# A nanobody against a DUF3764 family protein

The starting design was a nanobody (VHH) directed at a DUF3764 family protein from an Ignavibacteriota bacterium. Its CDR3 lay along a target strand, while all three CDRs and part of the framework met a neighbouring helical stretch.

Target sequence: MITIVFSHGVKDFTEWKKVYDANAEHRAKAGVNVTGLYQSVDDPNMVTIIGNVPSVEDFNNFNSDPELISEMQKAGVTGIPEVKILNKVE

Starting design: QVQLVESGGGLVQAGGSLRLSCAASRRPTGYSVMAWFRQAPGKEREFVAKISTTDGSTTYGDSVKGRFTISRDKGKNTVYLQMDSLKPEDTAVYYCAAVVMERKGGVIRILLYWGQGTQVTVSS

Structure prediction before any mutation:
């Protein structure tokens, strides 16, 4: 079980959130379990998603899908997403 | 950072075959997937096929499964799309794409690159 911290900008949070919600089943089928969705205190259009995936391989497969990444950009994701993949210590 | 150049497009009769090539300007240093998409006039861009550059696994869109084959030449940083049993409905601009996961300072950056596209026209 790997923890992911996935951060990126969005053009418009409200519009991005609609697409994010619409993809919940797709994430679940990929084994992605989101535990929290956050906005920066300084910028509501800077989003951070915290969740779990079963393995680094599952993370790689889900997040290397060109169709998914293209859809994220169409939904208004800005800049280059930055991700930390973490082992839970405690 | 990565440039993708498609070639091999053209005009072909229905039932015919065509092979597209996509050359990447450099080999990615991290996990990556290369793919083909297509966009017909008045339609949204559609996923065609993808190949993992790590383990070679492939996935196809339903409309092309059984007719198209994606493959890779590791030595040349090139991906191919063999298109067989072509139909007029396959007429589109075909785009090469790459998703590259770059590690820097304990952070993974997820980058999407697109080629310029190559036209495929299938006549009846």
């Amino acid at each position: 079980m790997i923890t992911i911290v996935f951060s990126h900008g969005v053009k418009d949070f409200t519009e991005w959130k609609k697409v994010y919600d619409a993809n919940a089943e797709h994430r679940a089928k990929a084994g992605v379990n989101v535990t929290g969705l956050y906005q920066s205190v300084d910028d509501p259009n800077m989003v951070t998603i915290i969740g779990n995936v079963p393995s680094v391989e599952d993370f790689n497969n889900f997040n290397s899908d060109p169709e998914l990444i293209s859809e994220m950009q169409k939904a208004g994701v800005t800049g280059i997403p930055e991700v930390k993949i973490l082992n839970k210590v405690e | 950072q990565v440039q993708l150049v498609e070639s091999g497009g053209g005009l072909v009769q229905a039932g015919g075959s065509l092979r597209l090539s996509c050359a990447a300007s450099r080999r990615p240093t991290g996990y990556s997937v290369m793919a083909w998409f297509r966009q017909a006039p008045g339609k949204e861009r559609e996923f065609v096929a993808k190949i993992s550059t790590t383990d070679g696994s492939t996935t196809y869109g339903d409309s092309v499964k059984g007719r198209f084959t994606i493959s890779r030449d590791k030595g040349k940083n090139t991906v191919y799309l063999q298109m067989d049993s072509l139909k007029p409905e396959d007429t589109a601009v075909y785009y090469c794409a790459a998703v590259v996961m770059e590690r820097k300072g304990g952070v993974i950056r997820i980058l999407l690159y697109w080629g310029q596209g190559t036209q495929v026209t299938v006549s009846s």

In CDR3, Ile108 and Ile110 made backbone hydrogen bonds to target Val83 and Pro81, and Met101 rested against target Phe59. Binder Lys50 and Glu44 formed salt bridges with target Asp65 and Lys74.

All structures and effects on binding here were computed, and none was measured. Numbering is sequential along each chain, with no antibody scheme, and all mutations were in the binder.

## CDR3 between helix and strand

The first mutant, with tryptophan in place of Val99 and leucine in place of Ile108, gave a predicted loss. Trp99 gave up valine's contact with target Pro66, while Leu108 kept its backbone bond but no longer reached target Phe59. Either CDR3 mutation could have been responsible.

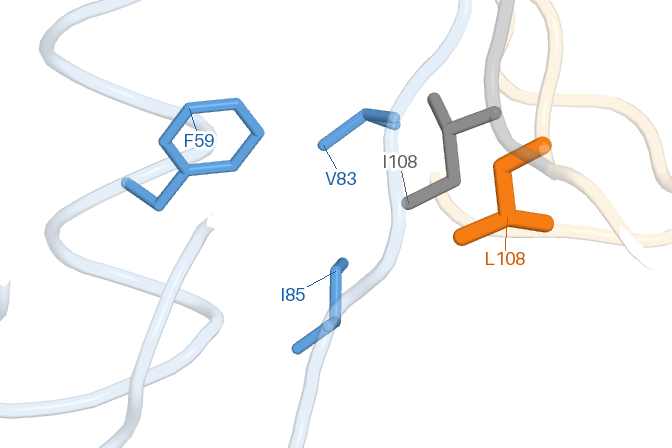
Leucine in place of Ile108 near target Phe59, Val83 and Ile85, with the old side chain gray, the new one orange and the target blue. Throughout, dashed lines are the polar contacts of just the one model drawn; the text counts only contacts that most of the models share.

Phenylalanine in place of Met101 strengthened predicted binding and was carried forward. Both side chains touched target Phe59, Asn60, Asn63 and Ser64, so the rigid ring probably filled the same site better than flexible methionine.

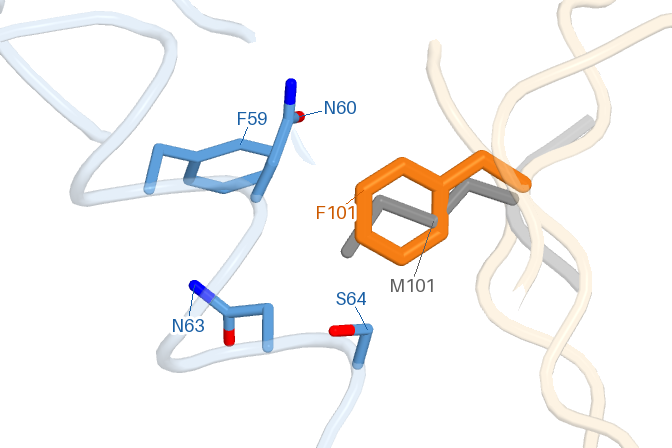
Phenylalanine in place of Met101, with target Phe59, Asn60, Asn63 and Ser64.

With aspartate in place of Arg103, threonine in place of Ile110 and phenylalanine in place of Leu111, predicted binding was weaker. Position 103 hardly met the target, and 111 stayed on target Ile80. Thr110 hydrogen-bonded to target Asn63 but left target Phe6 and Val83, suggesting a cost in nonpolar packing.

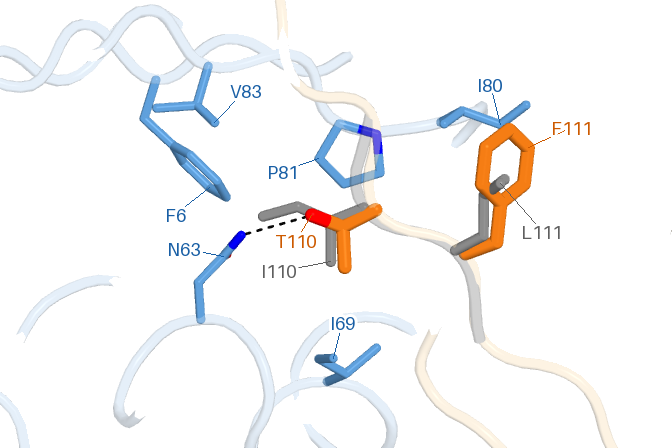
Threonine in place of Ile110 and phenylalanine in place of Leu111, near target Phe6, Asn63, Ile80 and Val83.

## The helical face and its surrounding loops

Arginine in place of Ser52 in CDR2 and isoleucine in place of Val107 in CDR3 brought a predicted gain, and both were kept. The long arginine made a hydrogen bond to target Asn61, where serine had no steady partner. Ile107 lay on target Glu82 and Lys84 as valine had, and the two contributions were not separated.

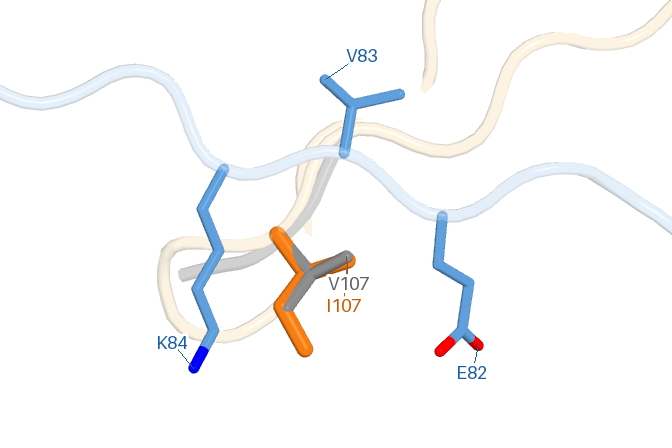
Isoleucine in place of Val107, beside target Glu82, Val83 and Lys84.

In CDR1, arginine in place of Tyr31 and isoleucine in place of Val33 left predicted binding about the same and were not kept. Arg31 lost tyrosine's packing on target Asn60 and its hydrogen bond to Asn61. Ile33 moved from target Ser64 to Asp65 and Pro66, perhaps compensating.

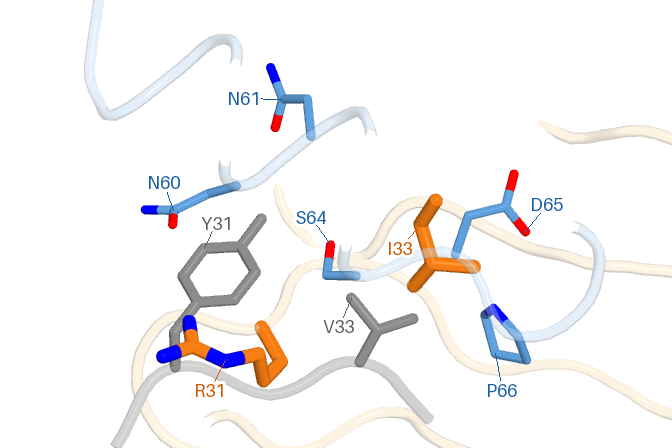
Arginine in place of Tyr31 and isoleucine in place of Val33, with target Asn60, Asn61, Ser64, Asp65 and Pro66.

Predicted binding improved with alanine in place of Val33 and lysine in place of Thr54, making this the best design so far. Lys54 in CDR2 formed a new salt bridge with target Glu57, and Ala33 touched target Pro66 instead of Ser64. These and other new contacts apparently outweighed binder Tyr31 coming away from the target.

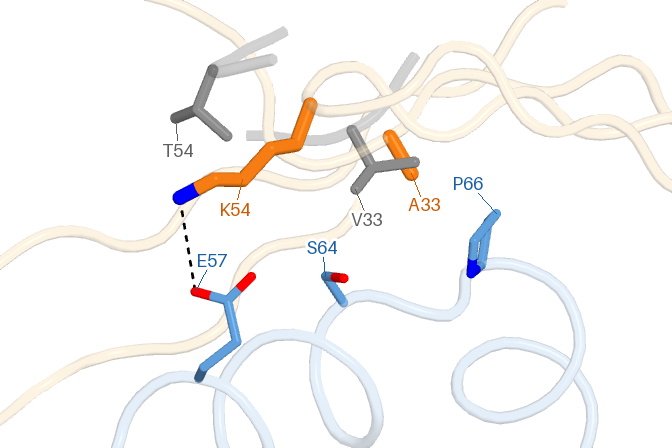
Alanine in place of Val33 and lysine in place of Thr54, with target Glu57, Ser64 and Pro66.

Asparagine in place of Phe101 reduced predicted binding. A hydrogen bond to target Ser64 replaced the ring's broad packing, suggesting that this site rewarded surface coverage more than a polar bond.

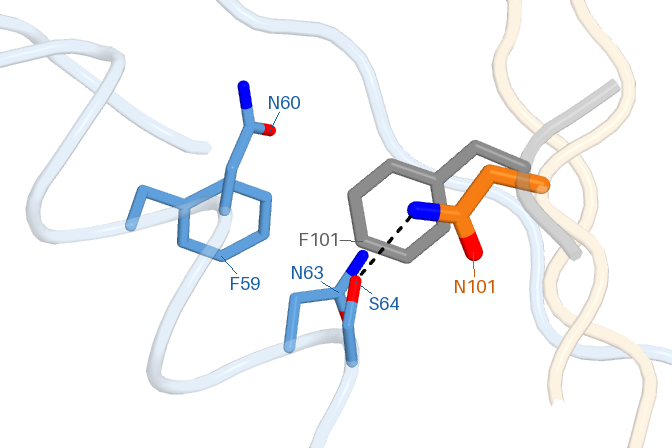
Asparagine in place of Phe101, with target Phe59, Asn60, Asn63 and Ser64.

A CDR2 mutant with isoleucine in place of Thr53 and alanine in place of Ser57 showed essentially unchanged predicted binding and was set aside. Neither position had steady contact with the target before or after.

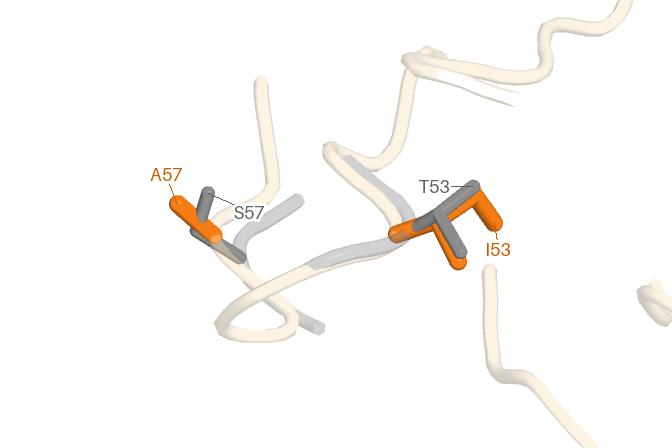
Isoleucine in place of Thr53 and alanine in place of Ser57, with no target residue close enough to draw.

## The far end of CDR3 and the interface rim

Aspartate in place of Leu112 produced a predicted loss. Leucine had covered target Pro66, Ile69 and Ser70, whereas aspartate kept only Ile69 and hydrogen-bonded to target Gln73. A charge was probably costly on this largely nonpolar patch.

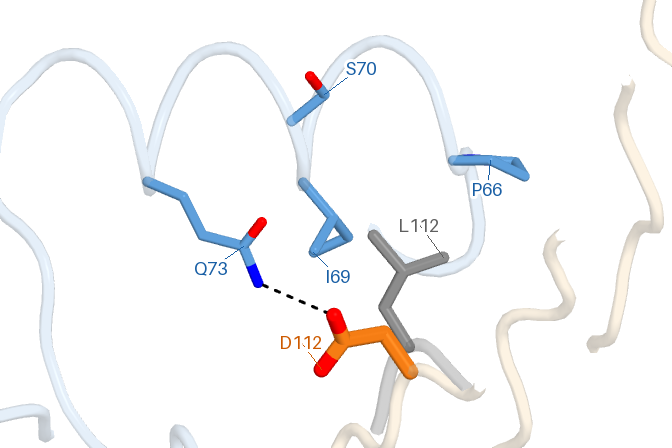
Aspartate in place of Leu112, with target Pro66, Ile69, Ser70 and Gln73.

With leucine in place of Arg109 and glutamate in place of Leu111, predicted binding was far weaker. Both positions still touched target Ile80, and Leu109 also met target Glu82. Removing a positive charge and adding a negative one near that acidic residue may have hurt, as may setting a carboxylate against Ile80.

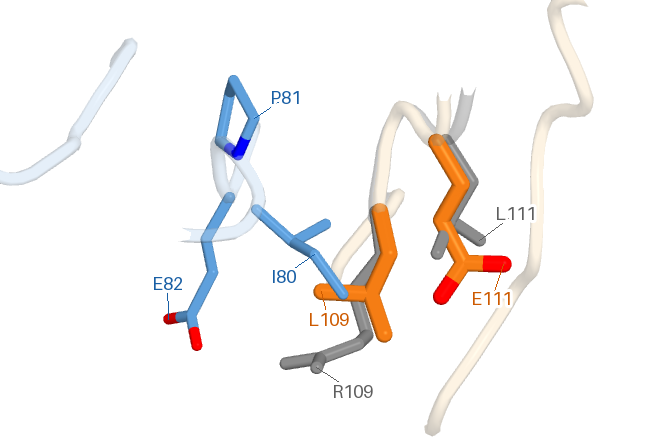
Leucine in place of Arg109 and glutamate in place of Leu111, with target Ile80, Pro81 and Glu82.

Aspartate in place of Gly30, glutamine in place of Ser32 and alanine in place of Ser57 together gave a predicted gain and were carried forward. In CDR1, Gln32 settled against target Ser64, which serine had only grazed. The other two had no steady contacts, so glutamine's reach is a plausible cause, though it was not tested alone.

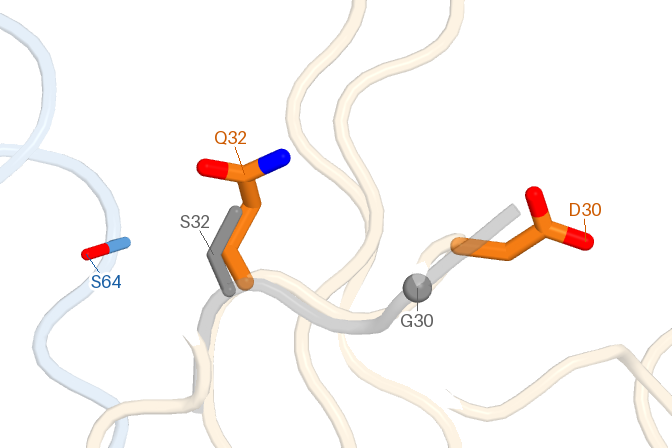
Glutamine in place of Ser32 and aspartate in place of Gly30, with target Ser64.

Methionine in place of Ile107 and arginine in place of Leu112 weakened predicted binding. Met107 kept the old contacts and added target Val83, while Arg112 traded target Ser70 for Gln73. Taken with the aspartate mutant, this suggests that neither charge suited position 112.

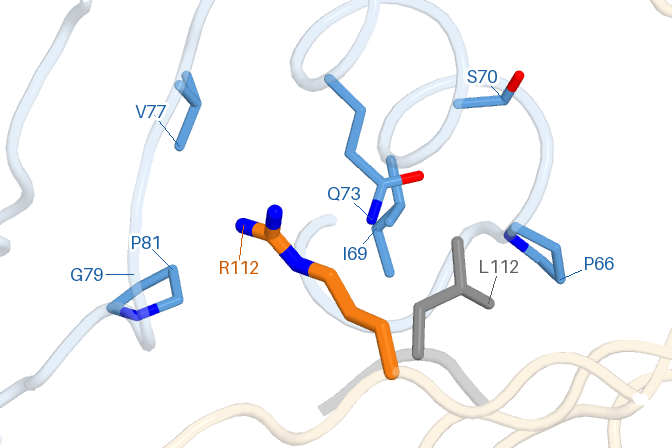
Arginine in place of Leu112, near target Pro66, Ile69, Ser70 and Gln73.

Glycine in place of Lys54 with histidine in place of Leu111 made little difference to predicted binding, so the best design so far stood. His111 stayed on target Ile80. The salt bridge to target Glu57 disappeared, so it was either dispensable or offset, perhaps by binder Arg52 regaining its hydrogen bond to target Asn61.

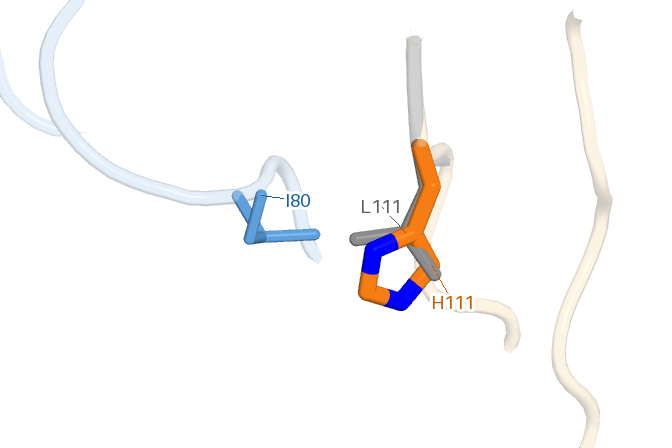
Histidine in place of Leu111, beside target Ile80.

For serine in place of Gly106 and tyrosine in place of Arg109, predicted binding held level, and neither was adopted. Position 106 still only brushed target Val83 and Lys84. Tyr109 kept target Ile80 and added Glu82, suggesting that a positive charge was not essential there.

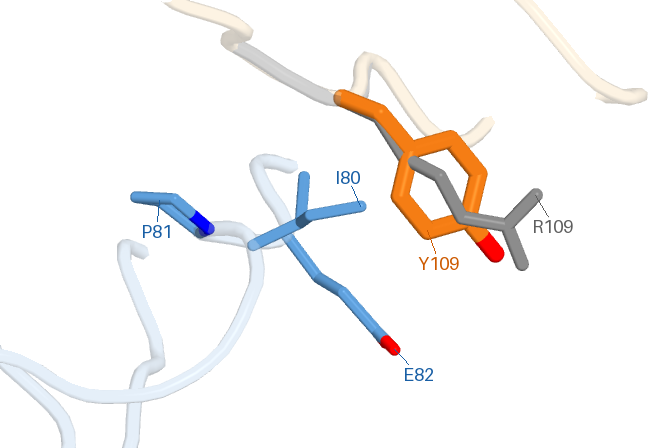
Tyrosine in place of Arg109, with target Ile80, Pro81 and Glu82.

## Around target Phe59, Asn63 and Ser64

Tyrosine in place of Ala35 in CDR1 and phenylalanine in place of Ile108 caused a large predicted loss. Tyr35 hydrogen-bonded to the backbone of target Ser64, but binder Gln32 and Ala33 lost their contacts, and Phe108 missed target Phe59. One or both rings may have been too bulky.

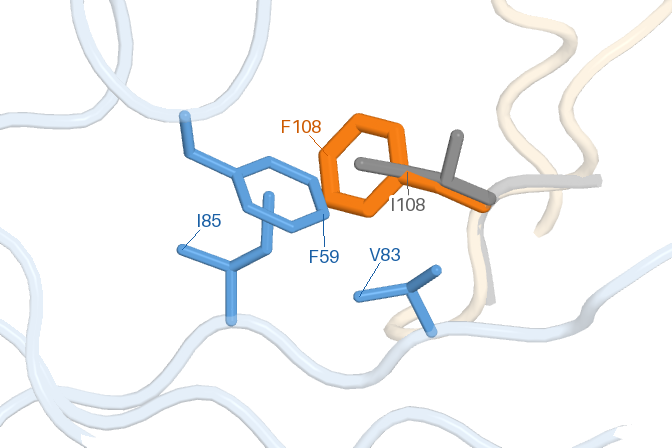
Phenylalanine in place of Ile108, with target Phe59, Val83 and Ile85.

The mutant with asparagine in place of Arg52 and serine in place of Phe101 had much weaker predicted binding. Asn52 still reached target Asn61, but Ser101 only skimmed target Ser64, and binder Lys54 lost its salt bridge. Removing the ring was probably the main cost, as with asparagine at 101.

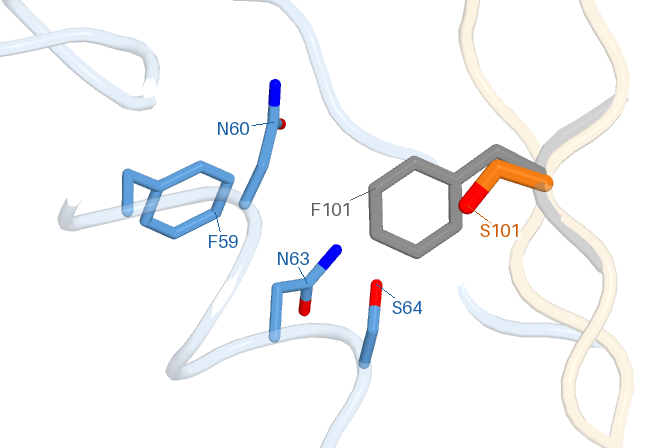
Serine in place of Phe101, with target Phe59, Asn60, Asn63 and Ser64.

Histidine in place of Arg109 and leucine in place of Ile110 reduced predicted binding. Both kept their contacts, with His109 adding target Glu82 and Leu110 adding packing on target Pro81. The contacts do not explain this result.

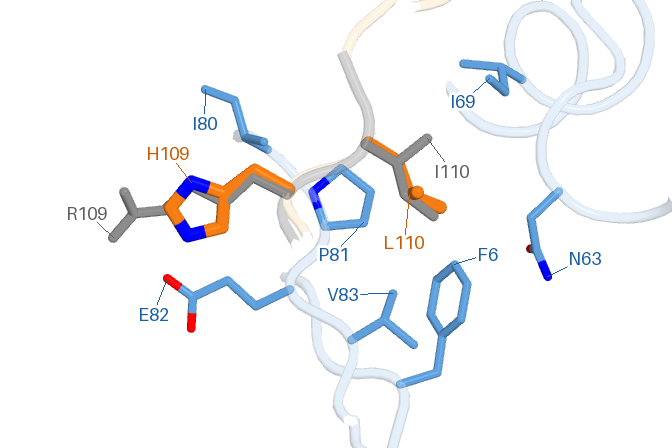
Leucine in place of Ile110 and histidine in place of Arg109, near target Phe6, Asn63 and Ile80 to Val83.

With tryptophan in place of Phe101 and lysine in place of Arg109, the predicted loss was large. Lys109 kept the charge and the contact with target Ile80. Trp101 hydrogen-bonded to the backbone of target Asn63 but lost target Phe59, so the larger ring may not have fitted.

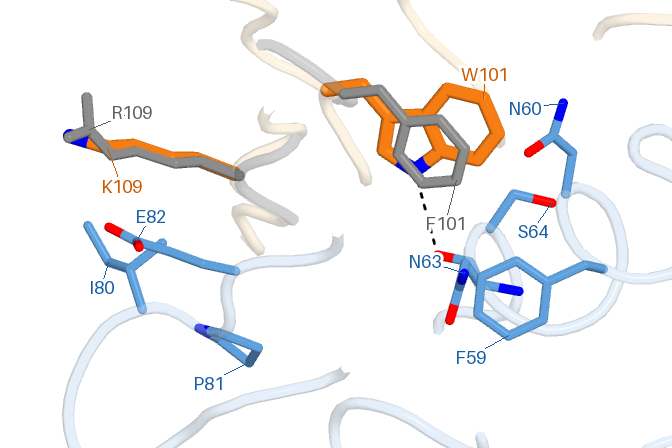
Tryptophan in place of Phe101 and lysine in place of Arg109, near target Phe59, Asn63, Ile80 and Glu82.

Serine in place of Ala33 and arginine in place of Lys54 left predicted binding about unchanged and were not kept. Ser33 exchanged packing on target Pro66 for a hydrogen bond to the backbone of target Ser64, and Arg54 preserved the salt bridge to target Glu57.

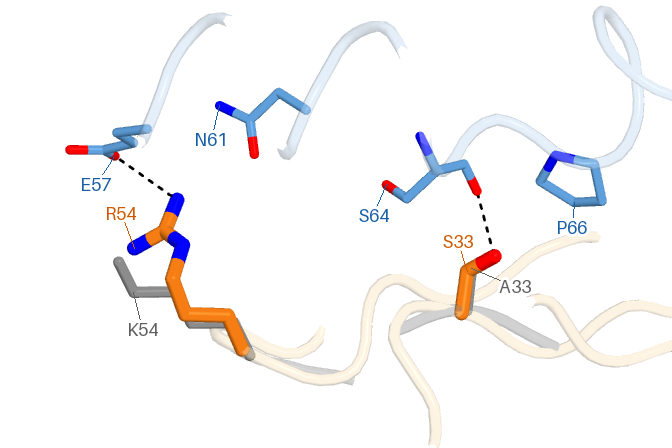
Serine in place of Ala33 and arginine in place of Lys54, with target Glu57, Asn61, Ser64 and Pro66.

## The whole interface

The best design overall carried Asp30, Gln32, Ala33, Arg52, Lys54, Ala57, Phe101 and Ile107. Its predicted binding was far stronger than the starting design's, and its interface was modelled with confidence.

Final design: QVQLVESGGGLVQAGGSLRLSCAASRRPTDYQAMAWFRQAPGKEREFVAKIRTKDGATTYGDSVKGRFTISRDKGKNTVYLQMDSLKPEDTAVYYCAAVVFERKGGIIRILLYWGQGTQVTVSS

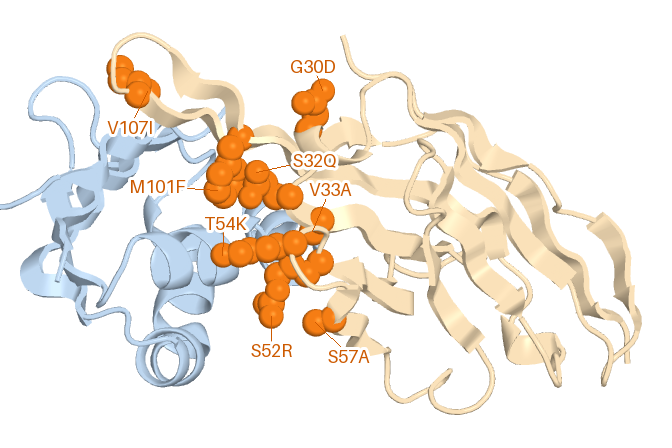
The final complex, with the target pale blue, the binder pale orange and side chains that differ from the start as orange spheres.

The predictions favored a CDR3 bonded through its backbone to target Pro81 and Val83 and anchored by well-fitted nonpolar side chains. Single mutations supported phenylalanine at binder position 101, against target Phe59, and leucine at 112, against target Ile69. Combined mutations pointed to isoleucine at 108 and 110. On the helical face, the favored binder had small residues at 33 and 35 over target Pro66, glutamine at 32, arginine at 52 and a possibly dispensable positive charge at 54.

Binder positions 109 and 111 tolerated some variation. The predictions argued against small polar residues at 101 and charge at 112. Less certainly, because other mutations came with them, they also disfavored tryptophan at 99 or 101, aromatic rings at 35 or 108, threonine at 110 and glutamate at 111.